Editing a nanobody against an archaeal HTH arsR-type domain-containing protein

The target was an HTH arsR-type domain-containing protein from Archaea.

Target sequence: MAIIGSAKKELLEAIGREPSHGYELSERVGISKSSVYDHLGDLFESDLVKFKKRGRRKVYELTDKGEKLLEALE

Starting nanobody, numbered sequentially along the chain: QVQLQESGGGLVQAGGSLRLSCAASGRTSSIAFLGWFRQAPGKEREFVATVLISLDILVYADFVKGRFTLSRDNAKNMVYLQMNSLKPEDTAVYYCGALLGIENVGNAAYYDYWGQGTQVTVSS

Every structure and binding outcome described here came from computation, not from experiment.

The first variant combined V59W in CDR2 with E103G in CDR3, and was predicted to be a far weaker binder than the starting sequence. V59 had rested against target L73, while E103 only grazed target A72. The variant could not be placed reliably on the target. Tryptophan may have been too bulky for the valine's site, but the edits were not tested separately. Neither was kept.

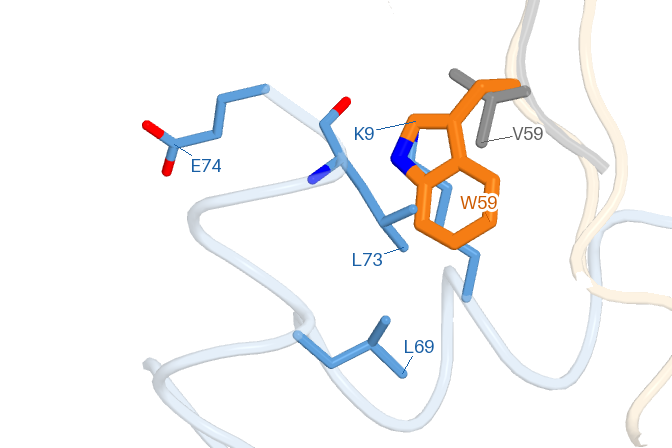
V59W laid onto the earlier pose near target K9, L69, L73 and E74, with the old side chain gray, the new one orange and target residues blue. Only one of the repeated predictions is pictured each time, with dashes for its possible hydrogen bonds; a bond that most other predictions lack is treated as absent in the text.

Swapped into the parent sequence, meaning the best design so far, N104W left predicted binding about the same. N104 in CDR3 had lightly touched target E71, A72 and E74. Tryptophan lay against E74 and hydrogen-bonded to its backbone, but these added contacts brought no clear benefit, and the edit was dropped.

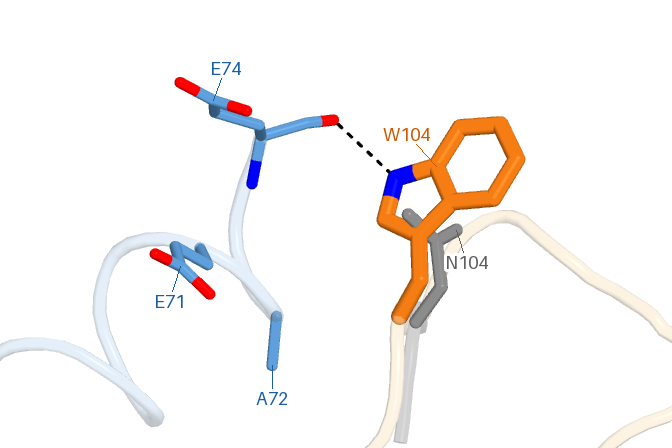
N104W beside target E71, A72 and E74.

For D56T with E103M, predicted affinity was essentially unaltered. Before and after, binder position 56 in CDR2 only brushed target G5, and position 103 only brushed target A72. Neither neutral replacement found more to grip at the edge of the interface, and the parent sequence stayed.

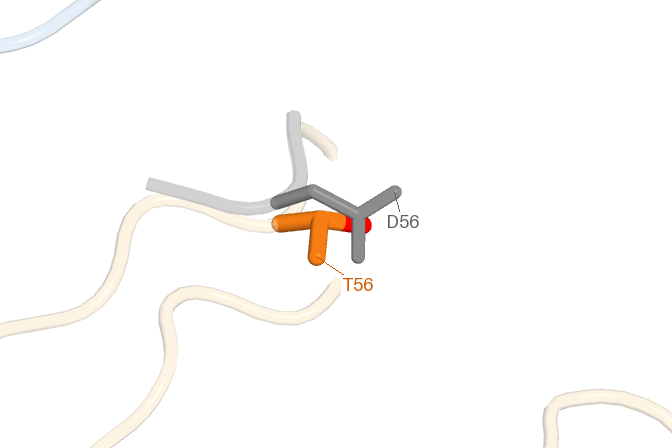
D56T, with no target residue close enough to draw.

The E103K variant was predicted to bind more tightly than the parent sequence. Like the glutamate, the lysine hardly touched target A72. Elsewhere, binder N104 gained a hydrogen bond to the backbone of target E74, and binder L55 lost its packing against target D42. One plausible reason for the gain was charge, since a positive side chain should suit a loop near the target's acidic E71 and E74. E103K was carried forward.

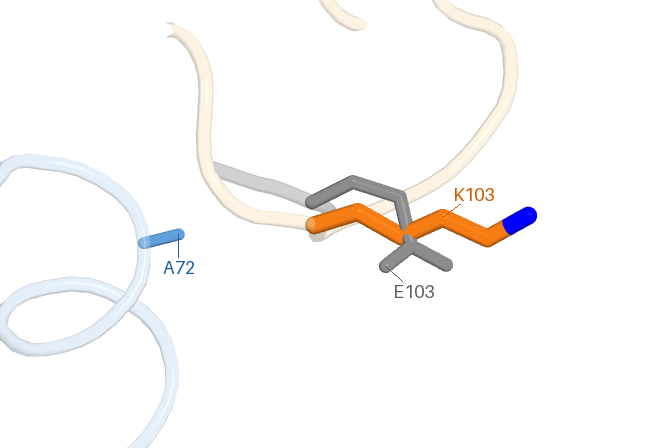
E103K beside target A72.

Together, L52F, L55H and V59M made the modelled binder far less sticky toward the target. These CDR2 positions had all supplied packing: L52 against target L69, L55 against target K8 and S46, and V59 against target L73. No dependable pose emerged. Reshaping them all at once may have spoiled the fit, though no single edit could be blamed. All were discarded.

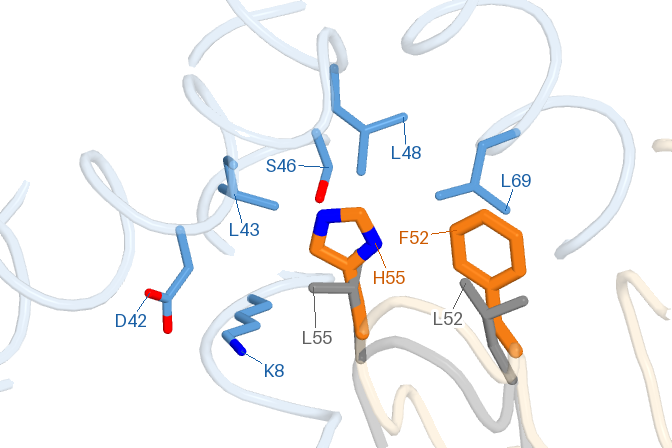
L55H and L52F among target K8, D42, L43, S46, L48 and L69.

A variant with L55S and I57L was expected to bind about as strongly as the parent sequence. Serine gave up L55's packing against target K8 and S46 but made a backbone hydrogen bond to K8, while L57 kept the isoleucine's contacts with target K8 and K9. The binder shifted, bringing its F33 against target L69, its F47 against target M1, and its S54 into a backbone hydrogen bond with target S46. Gains and losses may have cancelled, and the edits were not adopted.

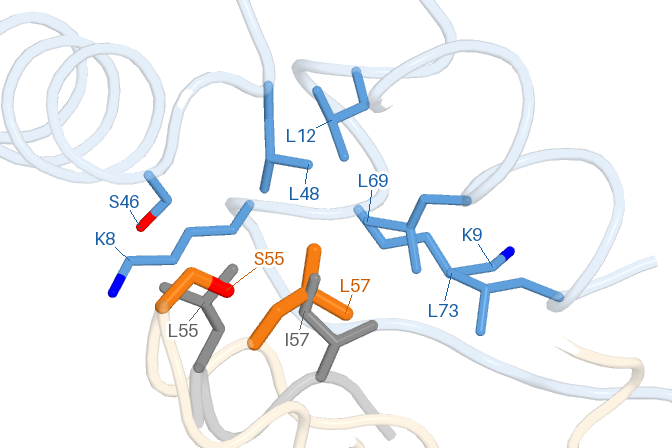
I57L and L55S among target K8, K9, L12, S46, L48, L69 and L73.

The I57N variant was predicted to be a much weaker binder than the parent sequence. I57 had packed against K8 and K9 on a target helix, and with asparagine there was no convincing bound pose. Lysine has a long hydrocarbon stem beneath its charged tip, so it can pack well with a nonpolar neighbor. This lone edit suggested that position 57 needed such a surface, which a small polar amide could not offer. I57 stayed.

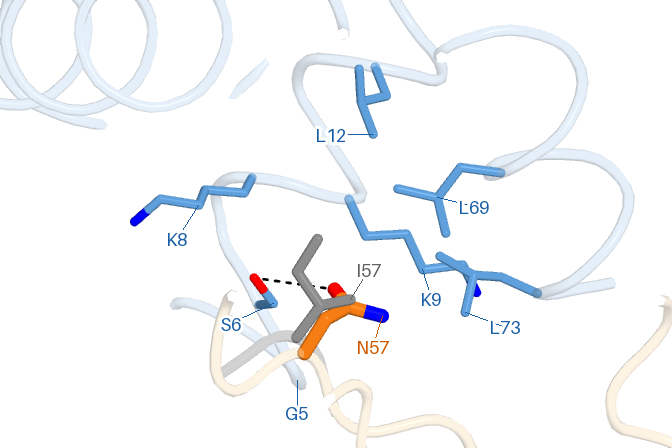
I57N near target K8, K9, L12, L69 and L73.

Introducing L55N, I57M and V59L severely impaired predicted binding. The original residues had lain against target K8, K9, S46 and L73, whereas the variant found no reliable placement. Leucine and methionine are hydrophobic but lack the branching near the backbone of valine and isoleucine, so shape may have mattered, as may the added polarity at 55. The set was rejected.

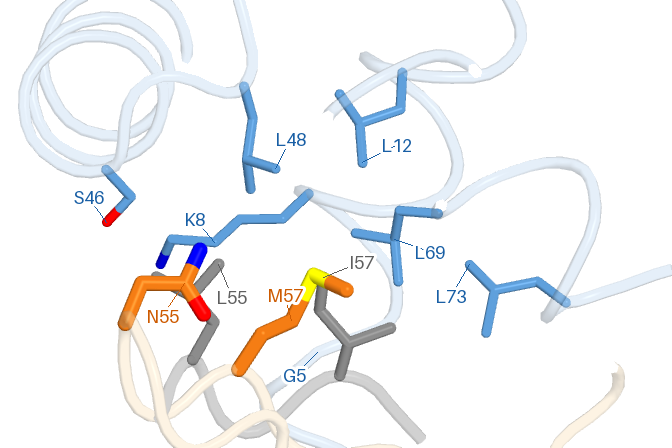
I57M and L55N near target K8, L12, S46, L48, L69 and L73.

With D56Q, L58D and I102M, predicted affinity was compromised. Binder position 56 lost a backbone hydrogen bond with target G5, while position 58, previously just skimming the target, formed one with target S6. M102 kept the isoleucine's contact with target L69 but not with K68. The pose moved: binder F33, F47 and V59 gained packing against target L69, M1 and I3, respectively, and binder I57 lost target K9. The new contacts apparently did not repay the lost ones, and the parent sequence was retained.

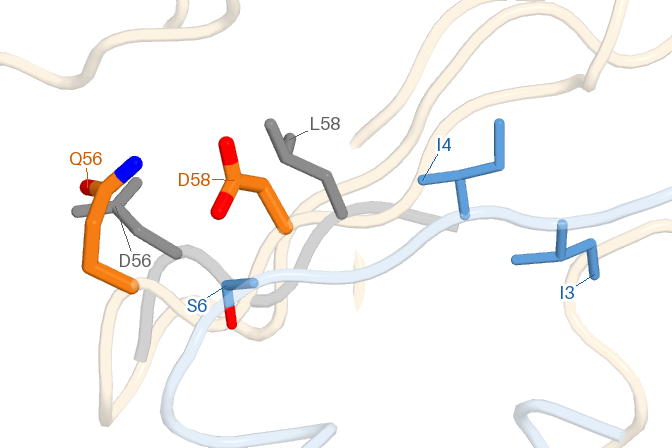
L58D and D56Q beside target I3, I4 and S6.

The variant carrying I57F and L58I was computed to bind less tightly than the parent sequence. I57 had sat against target K8 and K9, and L58 had only grazed target I3, G5 and K9. The new pose was too uncertain to read. An aromatic ring may have fitted poorly at 57, although L58I could also have contributed. Both were dropped.

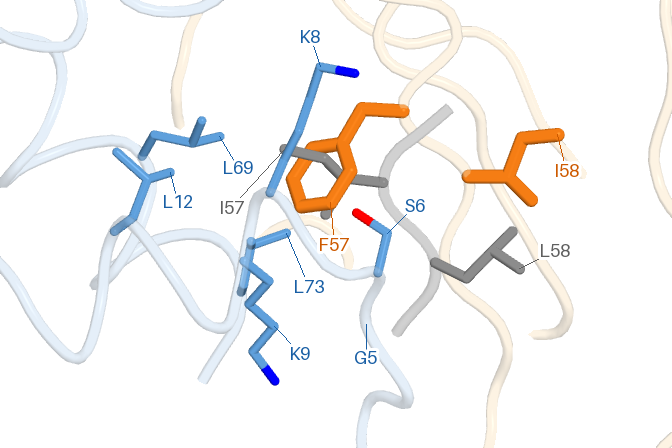
I57F and L58I near target G5, S6, K8, K9 and L12.

N104K and G106K, both in CDR3, rendered the binder stickier toward the target in the prediction. The hydrogen bond from position 104 moved from the backbone of target E74 to that of E71. K106 reached target E74, where glycine had made no lasting contact, and binder V105 gained packing against target A72. Long, positive side chains plausibly suited this acidic end of the target. The pair entered the parent sequence.

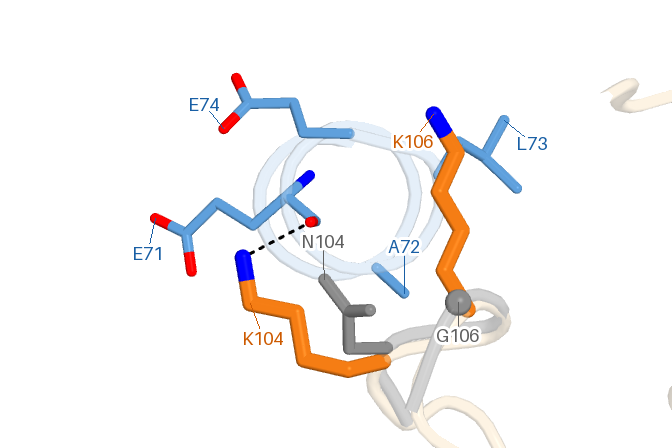
N104K and G106K beside target E71, A72, L73 and E74.

The Y110N variant was expected to bind far less strongly. Y110 in CDR3 had made no consistent contact with the target, yet replacing it left no trustworthy pose, so direct contacts did not explain the loss. The tyrosine ring may have supported the loop's shape from within the nanobody. Y110 was retained.

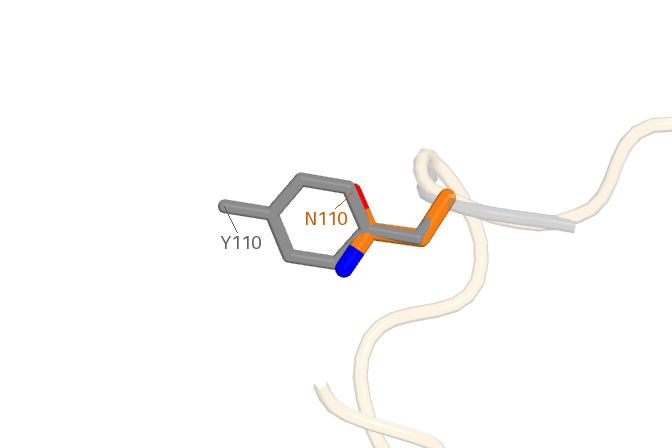
Y110N laid onto the earlier pose, with no target residue close enough to draw.

Built from the parent sequence, the variant with K104D and K106G was predicted to be the weaker binder. D104 lost the hydrogen bond to the backbone of target E71, and G106 no longer reached target E74. Binder V59 gained packing against target I3, and binder Y60 and D62 formed backbone hydrogen bonds with target I4 and A2, but these did not make up the difference. The result fitted a preference for positive charge in this part of CDR3, and both lysines stayed.

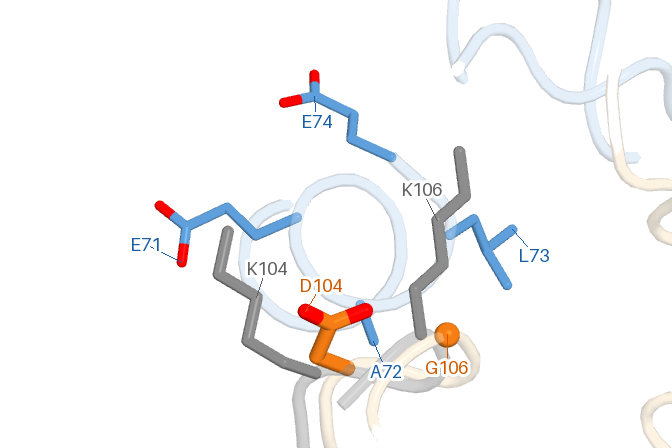
K104D and K106G beside target E71, A72, L73 and E74.

Swapping in L55R, I102Y and K104H greatly impaired modelled binding. L55 had packed against target K8 and D42, I102 had met target L69, and K104 had hydrogen-bonded to the backbone of target E71. No credible pose remained. Repulsion between arginine and target K8, crowding by tyrosine and the loss of a lysine were all possible causes. None of the edits was kept.

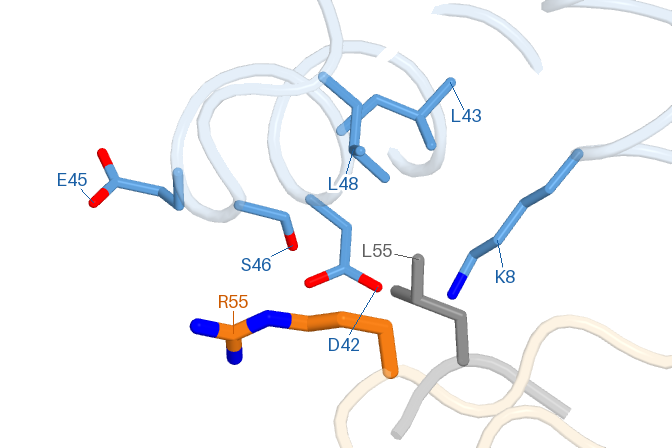
L55R among target K8, D42, L43, E45, S46 and L48.

Predicted affinity improved with D56G and D112N. D56 had only brushed target S6, and G56 made no stable contact, nor did either residue at CDR3 position 112. The contacts therefore did not account for the gain. Removing negative charges may have helped, or glycine may have eased the CDR2 turn. Both edits were carried forward.

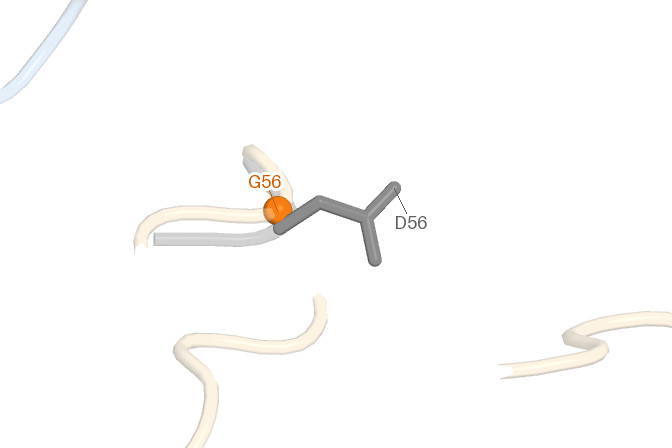
D56G, with no target residue near enough to be shown.

The variant with S29D in CDR1 and I53L in CDR2 was computed to bind about as tightly as the parent sequence. Neither position engaged the target consistently before or after, which may explain why the changes were tolerated. They were not adopted.

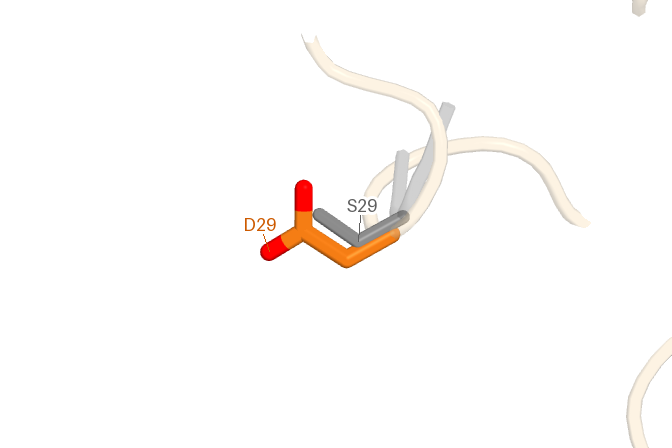
S29D, with no target residue within drawing distance.

A32L and L34T in CDR1, together with A109G in CDR3, made the modelled binder stickier toward the target. None of these positions held a lasting target contact in either form. However, binder F33, between the CDR1 edits, gained packing against target L69, and binder I102 exchanged target L69 for K65. The edits may have acted indirectly, adjusting how the loops presented their hydrophobic side chains to the helix. All three joined the parent sequence.

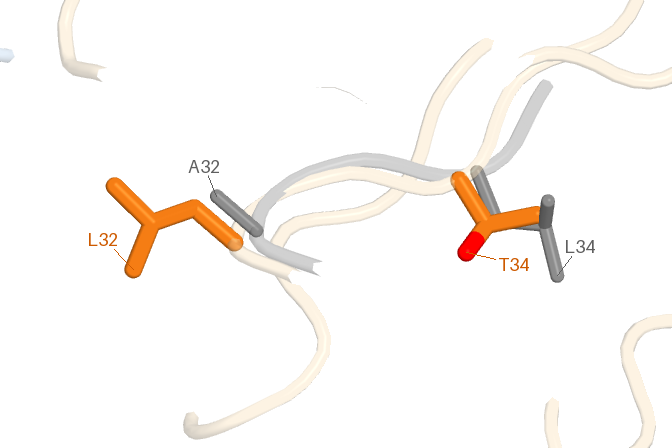
A32L and L34T, with no target residue close enough to draw.

The variant with G56T and I57M was expected to bind less strongly. T56 lost the glycine's faint contact with target G5. M57 kept the packing against target K8 and K9 and also reached target L12 and L69, so the contacts alone did not explain the decline. A flexible methionine may have been costlier to hold in place than isoleucine, or threonine may have suited the turn less well than glycine. Neither edit was kept.

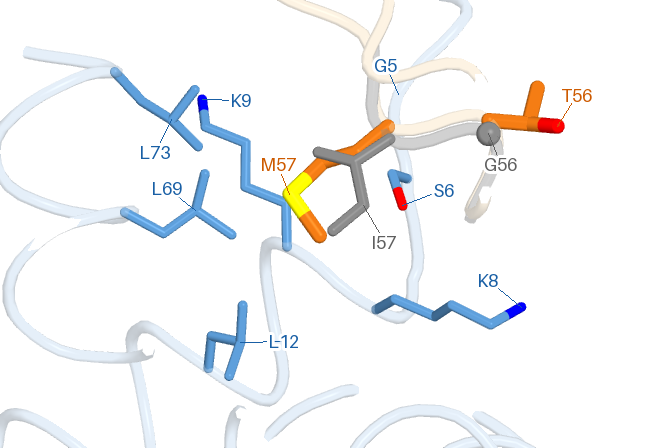
I57M and G56T near target G5, K8, K9, L12 and L69.

The best design overall carried A32L, L34T, D56G, E103K, N104K, G106K, A109G and D112N. It was predicted to bind far better than the starting nanobody, with a confidently modelled interface.

Final sequence: QVQLQESGGGLVQAGGSLRLSCAASGRTSSILFTGWFRQAPGKEREFVATVLISLGILVYADFVKGRFTLSRDNAKNMVYLQMNSLKPEDTAVYYCGALLGIKKVKNAGYYNYWGQGTQVTVSS

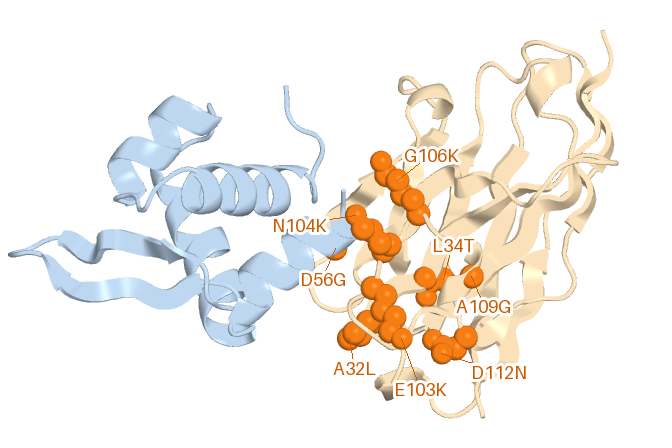
The whole final complex, with the target pale blue, the binder pale orange and the side chains that differ from the start as orange spheres.

Against this target, the predictions favored a hydrophobic patch laid across its helices. Binder F33, L52 and V59 covered target L69 and L73, binder L55 and I57 met target K8, K9 and D42, and binder I102 lay against target K65 and K68. Binder V105 packed against target A72 and L73 and shared a backbone hydrogen bond with A72. Apart from the aromatic F33, these were all branched aliphatic side chains, and no variant that replaced any of them improved predicted binding, although L55S with I57L was tolerated.

Beside that patch, the predictions favored lysine at binder position 103 and, tested as a pair, at 104 and 106, near target E71 and E74. They also favored two groups of edits with little direct contact, D56G with D112N and A32L with L34T and A109G. They argued against asparagine in place of I57 or Y110, against trading the lysines at 104 and 106 for aspartate and glycine, and against combinations that put bulky or charged side chains into the hydrophobic patch. Extra contacts alone were not a dependable sign of tighter predicted binding.